# Side-chain swaps in a minibinder for a bacterial nitroreductase domain

The target is a nitroreductase domain-containing protein from an Acidiferrobacteraceae bacterium.

Target sequence: MTNETLQIIKTRRVVRMMTGEPVARTNIEQILEAARWAPVGGNQRFLRFVVAEDPKLINLIRMVSPGMIQRPQVIITICADWDKFRKNKVKGHDRSSYIDVGTAMQTMLLASHSLELGSGPVTSFNKISVGIMLNLPSHVTPELMVCVGHPASGYQMPMAPKQKITWESLVDWGRVS

Starting binder: MSLEDEFTDLHKEFTFVDEDDEIQKKLGKLAKKIYKNGGDFDEEEKKAFEKIKKLAEKKEKER

Backbone model:
């Protein structure tokens, strides 16, 4: 018996081949709604999402994004608003800002897969170039991009990684032995 | 072919990985202008575009 959420988690893979068909706006909205539900550290809401759907803009972004091997129909850029981050600081460690970026990213990847869309994260890109292309104010920086599109016909994603790494091999119970 | 098309086509051949801040700024400004204005560049912007094209061609020859 397979839990539906766990099945989505275990079957999601980076999609490298996309058809070029438009992604329905309602699907984009569902992915963004999922990102809104992602947990945030310290009750701080400093993430902003910039959605690029125009093929012309997408092509320009791809020019400066070597990690973007896909030809997506949607790019969702996860941005950090540092003015909001500074205003809402909670005493303690501030590294949670990048944890929140990653949490939103993975939530969007899982949501995309559950909608039968292909997706992939992009971290290798020219942040200054992308920030200018998206007309971001100086206190807002692009931290990660999520590509979304329809998987190409006949493209089969692996059901499991080729490396036979078990979760047990990654775990120490209690303390490192 | 328009400057817009030509700038966009650079993506097919060249990816500007780890470019310094000044090159990133120039790329971003030119792309933003292409997106908003359809590629109607003044003379300084055309010169900047030509320098970026030469850099891309130089990198291609070194591969």
């Amino acid at each position: 018996m397979t839990n539906e959420t766990l099945q989505i988690i275990k079957t999601r893979r980076v999609v490298r081949m996309m058809t070029g068909e438009p992604v329905a706006r309602t699907n984009i909205e569902q992915i963004l709604e999922a990102a809104r539900w992602a947990p945030v550290g310290g009750n701080q809401r400093f993430l902003r999402f910039v959605v690029a759907e125009d093929p012309k803009l997408i092509n320009l972004i791809r020019m400066v994004s070597p990690g973007m091997i896909q030809r997506p129909q949607v790019i969702i850029t996860i941005c950090a608003d540092w003015d909001k981050f500074r205003k809402n600081k909670v005493k303690g460690h501030d590294r949670s800002s990048y944890i929140d970026v990653g949490t939103a990213m993975q939530t969007m990847l899982l949501a995309s897969h559950s909608l039968e869309l292909g997706s992939g994260p992009v971290t290798s890109f020219n942040k200054i170039s992308v920030g200018i292309m998206l007309n971001l104010p100086s206190h807002v920086t692009p931290e990660l991009m999520v590509c979304v599109g329809h998987p190409a016909s006949g493209y089969q994603m692996p059901m499991a990684p080729k490396q036979k790494i078990t979760w047990e091999s990654l775990v120490d119970w209690g303390r490192v032995s | 072919m328009s400057l817009e098309d030509e700038f966009t086509d650079l993506h097919k051949e060249f990816t500007f990985v780890d470019e310094d801040d000044e090159i990133q700024k120039k790329l971003g400004k030119l792309a933003k202008k292409i997106y908003k204005n359809g590629g109607d560049f003044d003379e300084e912007e055309k010169k900047a575009f030509e320098k970026i094209k030469k850099l891309a061609e130089k990198k291609e020859k070194e591969r």

All structures and changes in binding described here are computed, and none has been checked by experiment.

## What does D18K/Q24E do to the starting binder?

The pair is predicted to be damaging, and no reliable bound structure emerges. The binder's loop residue D18 only grazes target N126. Q24, on helix 2, does much more, resting against target N126 and I128 and hydrogen bonding to the backbone of I128 and, through its own backbone, to S129. Glutamate adds a charge and removes the amide's hydrogen-bond donor, a plausible cause, though D18K may contribute. The starting binder remains the working design.

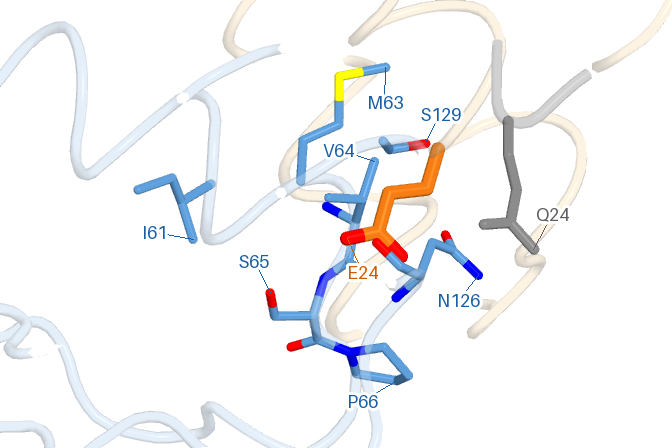
Q24E laid onto the earlier pose near target N126 and S129, with the old side chain gray, the new one orange and target residues blue. Throughout, dashed lines are the polar contacts of just the one model drawn; the text counts only contacts that most of the models share.

## How does F49N/K53F fare on helix 3?

This step is predicted to be advantageous, and both swaps enter the working design. Neither position had a lasting contact before. Now the binder shifts, with N49 against target M63 and F53 against R62 and M68. Elsewhere, binder F41 settles on target L60 and M63, and binder E50 forms a salt bridge with R71. An aromatic ring suits these long side chains, but the gain cannot be assigned to either swap.

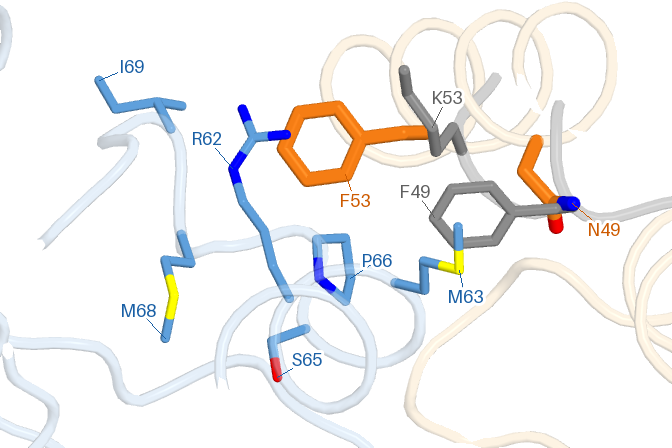
F49N/K53F near target R62, M63 and M68, with the old binder laid onto the new pose.

## What happens with K29N/Y35E?

The prediction is severely damaging, with no dependable pose, so neither swap is kept. Both sit on helix 2, where K29 lies against target I132, and Y35 hydrogen bonds to target D54 while touching K56 and L57. Asparagine shortens the first side chain, and glutamate replaces the ring with a negative charge near an aspartate.

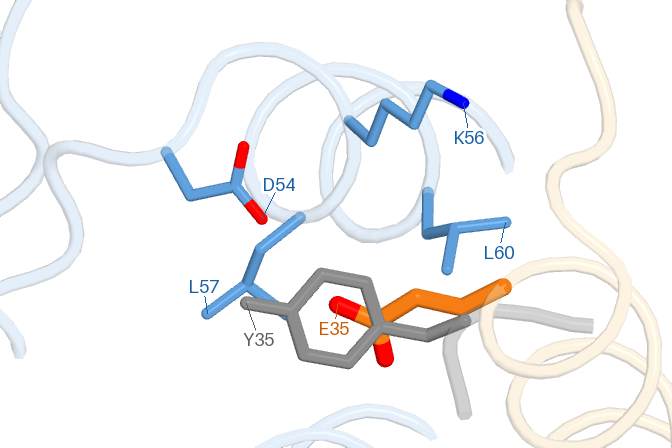
Y35E beside target D54, K56, L57 and L60.

## And Y35E by itself?

Alone, it is also predicted to be severely damaging and is dropped. The model again cannot place the binder, so K29N is not needed to explain the previous result. This working design seems to depend on the tyrosine's packing and hydrogen bond, or to cope poorly with a charge beside target D54.

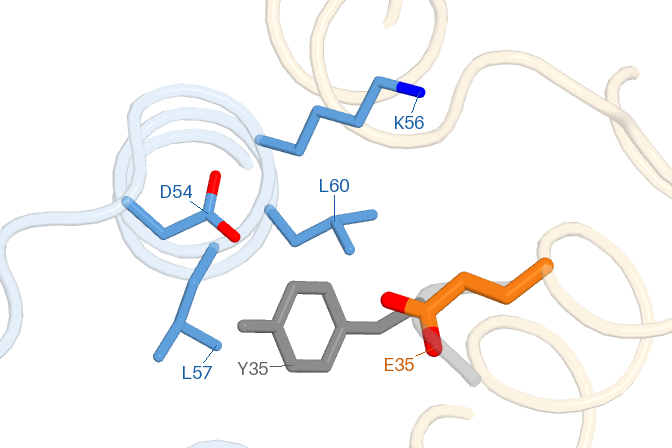
Y35E laid onto the earlier pose near target D54, K56 and L57.

## What comes of A31R/A56F?

These swaps are predicted to be highly damaging and are discarded. Binder A31 on helix 2 faces target L60 and M133, while binder A56 on helix 3 meets P66. With both enlarged, no convincing complex forms. Arginine may bring an unwelcome charge into a hydrophobic patch, or phenylalanine may crowd the proline.

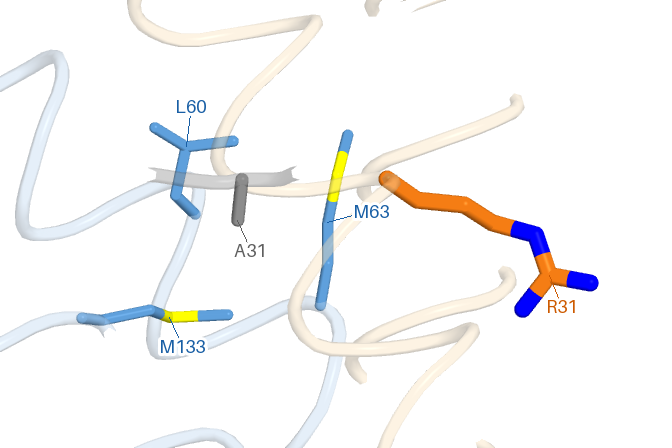
A31R laid onto the earlier pose near target L60, M63 and M133.

## How about A31L/K46E?

This pair is predicted to be advantageous and joins the working design. L31 keeps alanine's contacts with target L60 and M133 and also reaches V64, suggesting that it fills the hydrophobic patch better. On helix 3, K46 had no regular partner, whereas E46 hydrogen bonds to target N59 and takes over the R71 salt bridge from binder E50. Binder H11 loses hold of M63, while I34 gains L60 and D40 gains N59. Either swap could drive the improvement.

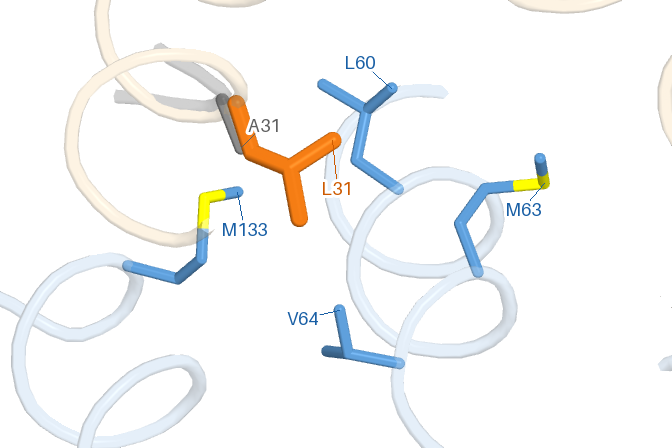
A31L among target L60, V64 and M133.

## Where does F7N/E45R lead?

The result is predicted to be damaging, so the working design stands. F7 on helix 1 covers target M63 and V64, and E45 on helix 3 just brushes M63. Neither replacement keeps a steady contact. The binder shifts, its L31 trades target L60 for M63, and its G38 and D40 lose hydrogen bonds. Removing the ring from a hydrophobic surface is the likelier cause.

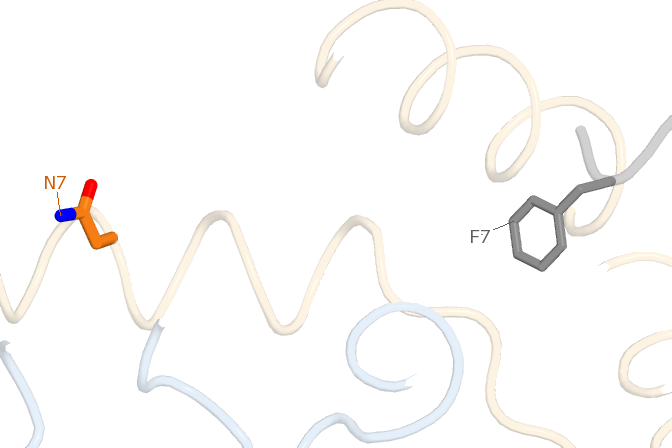
F7N with the old binder laid onto the new pose, where no target residue is close enough to be drawn.

## What does G39S/F41A do in the loop?

It is predicted to be very damaging, leaving no trustworthy pose, and is set aside. Binder G39 skims target K56 and L60, while F41 lies across L60 and M63. Alanine is probably too short to cover those hydrophobic residues, and serine may also restrict a backbone turn that glycine allows.

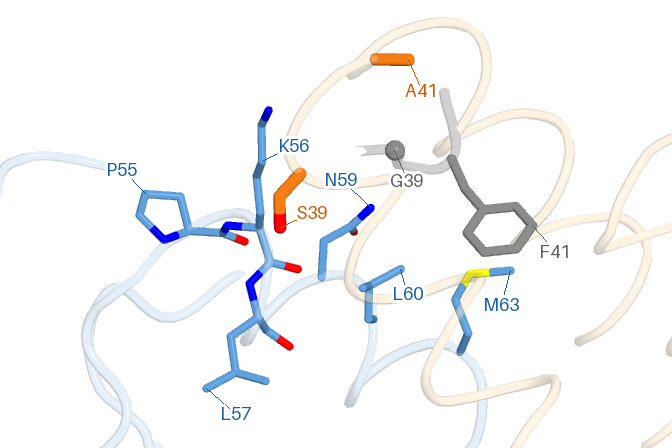
G39S/F41A laid onto the earlier pose near target K56, L60 and M63.

## What is the effect of Q24L/L31F?

The prediction is strongly damaging: the binder finds no reliable placement, and both swaps are dropped. Binder Q24 hydrogen bonds to the backbone of target K127 and I128, which a leucine side chain cannot do. Phenylalanine at 31 stays hydrophobic but may be too bulky for the space by target L60, V64 and M133. Either could account for the loss.

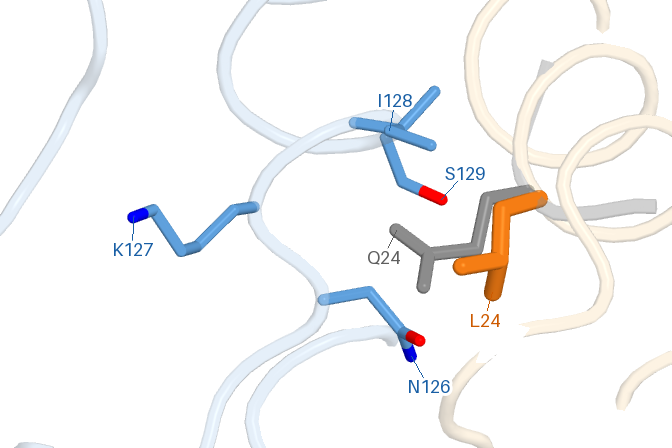
Q24L beside target N126, K127, I128 and S129.

## How does L31D/K32Y turn out?

This step is predicted to be damaging and is not kept. D31 still meets target L60 and M133 but loses V64, and it puts a charge against nonpolar side chains. Binder K32 had rested on target I132 and hydrogen bonded to N135, whereas Y32 only glances off I132 and M133. Binder N49 also loses a hydrogen bond to the M63 backbone. Both replacements appear to fit less well.

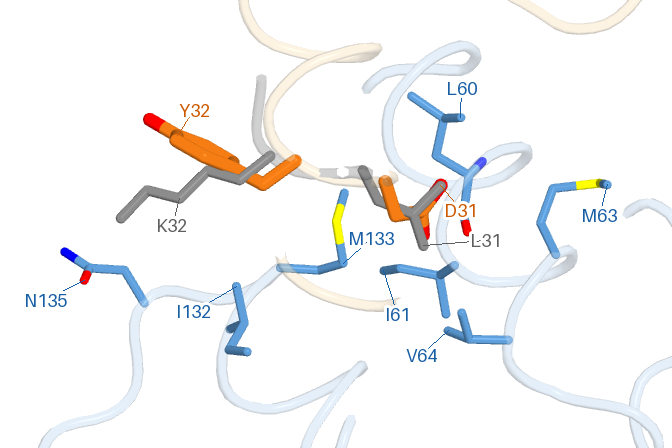
L31D/K32Y near target L60, V64, I132, M133 and N135.

## What follows from K29Q/G38A?

The pair is predicted to be damaging, so the working design is unchanged. Q29 touches target I132 as lysine did, and loop residue A38 keeps glycine's backbone hydrogen bond to target K56. The losses lie elsewhere, between binder D40 and target N59 and between binder N49 and the M63 backbone. The contacts at the swapped positions do not explain the result.

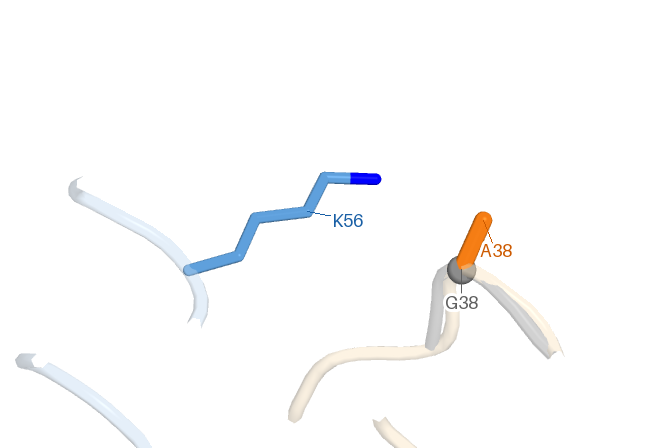
G38A next to target K56.

## What about T8I/Y35E?

Together they are predicted to be advantageous, and both are carried forward. On helix 1, I8 makes a faint contact with target M63 where threonine had no steady one. E35 stays on target L60 but gives up tyrosine's hydrogen bond and other packing, and sits near the like-charged D54. These contacts hardly explain a gain.

Y35E was severely damaging earlier, in a binder without A31L/K46E or T8I. Those swaps may make the tyrosine dispensable, but nothing shows that glutamate itself helps.

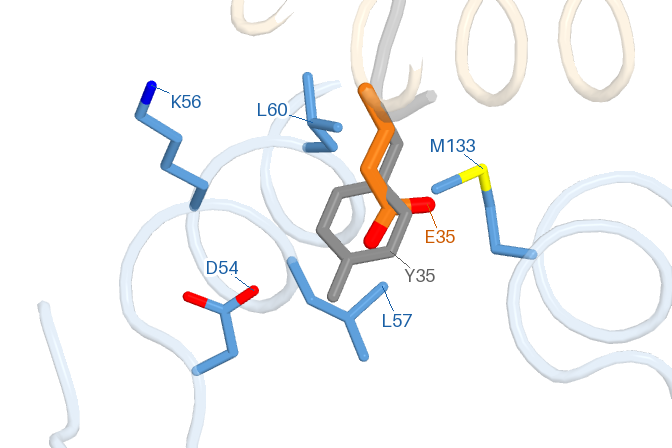
Y35E near target D54, L57, L60 and M133.

## Does K36E matter?

It is predicted to be tolerated, with essentially no change, and the working design keeps K36. Neither lysine nor glutamate at this helix 2 position holds a contact with the target, which probably explains why reversing the charge does so little.

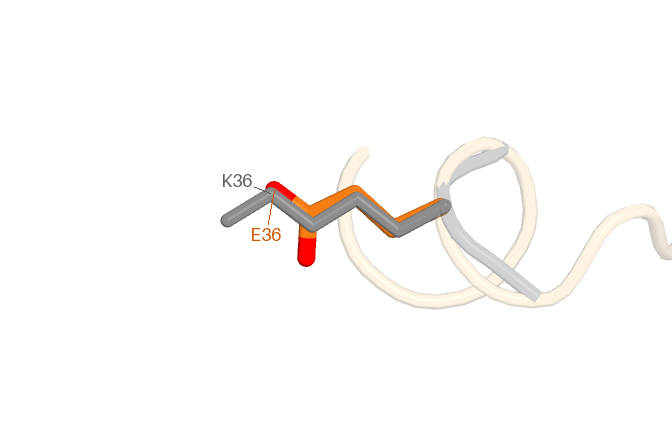
K36E, with no target residue close enough to be drawn.

## How does the binder respond to Q24Y/L31R?

The combination is predicted to be severely damaging and is discarded, with no credible pose. Tyrosine is unlikely to reproduce glutamine's fit against target N126 to S129, and arginine brings a long, charged side chain to L60, V64 and M133. Every variant replacing binder Q24 or placing a charge at 31 has lost ground, though always alongside a second swap.

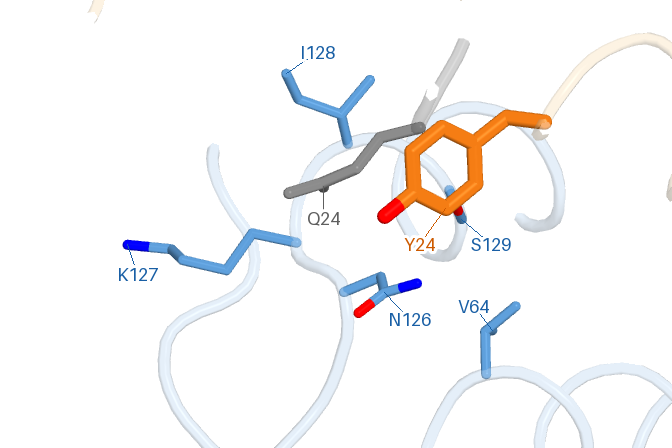
Q24Y laid onto the earlier pose near target N126, K127, I128 and S129.

## What does I34K change?

This single swap is predicted to be highly damaging and is left out. Binder I34 on helix 2 makes only slight contact with target L60, yet with lysine there the model finds no reliable complex. So small a contact does not explain that. Isoleucine may support the binder's own fold, or the charge may sit badly near the leucine.

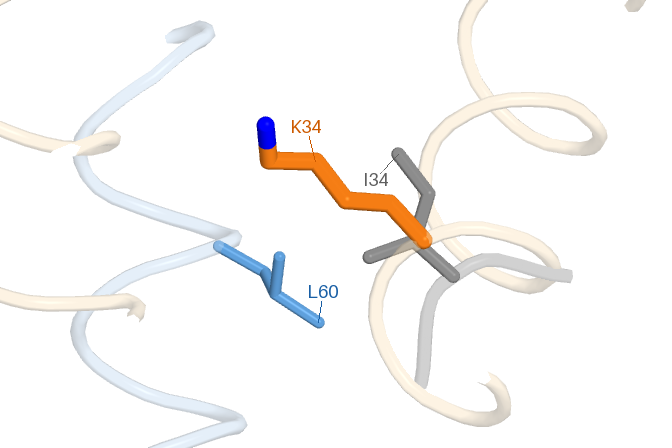
I34K laid onto the earlier pose near target L60.

## And what of K25I?

K25I is predicted to be advantageous and enters the working design. Both lysine and isoleucine at this helix 2 position lie against target I128 and I132, but a branched, uncharged side chain is probably the better match for two isoleucines. Neighboring binder Q24 regains its hydrogen bond to the K127 backbone, while binder F16 loses target P66 and G38 loses its bond to K56.

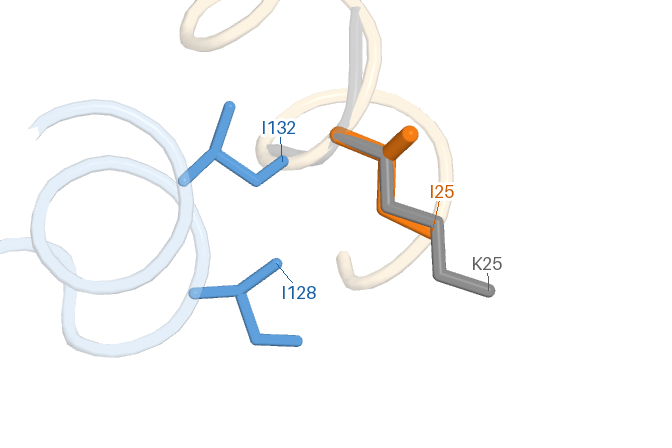
K25I against target I128 and I132.

## How does L27T/F53Y play out?

The prediction is strongly damaging, and neither swap stays. On helix 2, L27 grazes target N126 and S129, while T27 grazes V64 and S129. On helix 3, F53 spreads over target M63, V64, S65 and P66. Y53 hydrogen bonds to the M63 backbone but packs against only V64 and P66. The hydroxyl may disturb the ring's seating, or threonine may weaken the helix, though the contacts only partly explain so large a drop.

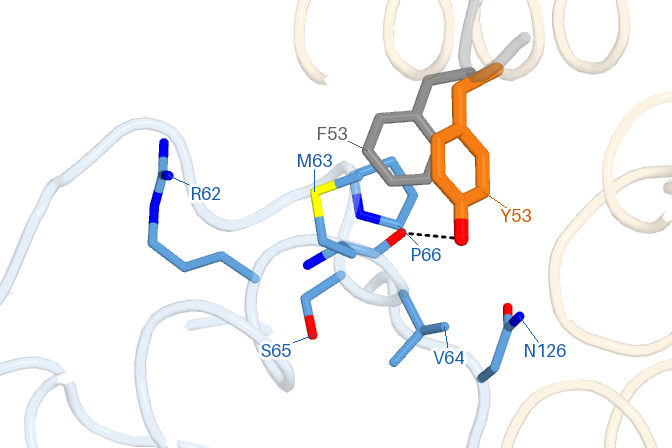
F53Y near target M63, V64, S65 and P66.

## What does this target want from a binder?

The best design carries T8I/K25I/A31L/Y35E/K46E/F49N/K53F. It is predicted to bind far better than the starting binder, with a confidently modelled interface.

Final binder: MSLEDEFIDLHKEFTFVDEDDEIQIKLGKLLKKIEKNGGDFDEEEEKANEKIFKLAEKKEKER

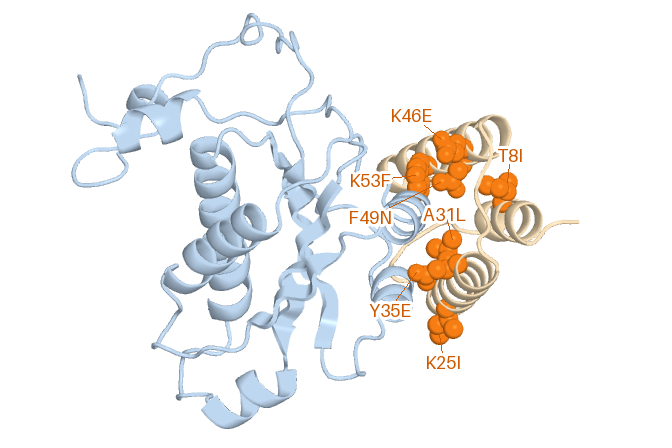
The final complex, with the target pale blue, the binder pale orange and side chains that differ from the start as orange spheres.

The predictions favor hydrophobic cover over two target patches. Around target L60, M63, V64, P66 and M133, that means phenylalanines at binder positions 7, 41 and 53 and leucine at 31. Against target I128 and I132, it means isoleucine at 25, a gain seen in isolation.

The favored polar contacts are binder Q24 to the target backbone from K127 to S129, K32 to N135, N49 to the M63 backbone, and E46 to R71. Support for these comes from combined swaps.

The predictions argue against lysine at 34 and, less directly, against replacing Q24, putting a charge or a large ring at 31, shrinking F7 or F41, or combining L27T with F53Y. Position 36 accepts either charge, while glutamate at 35 is acceptable only in some sequence contexts.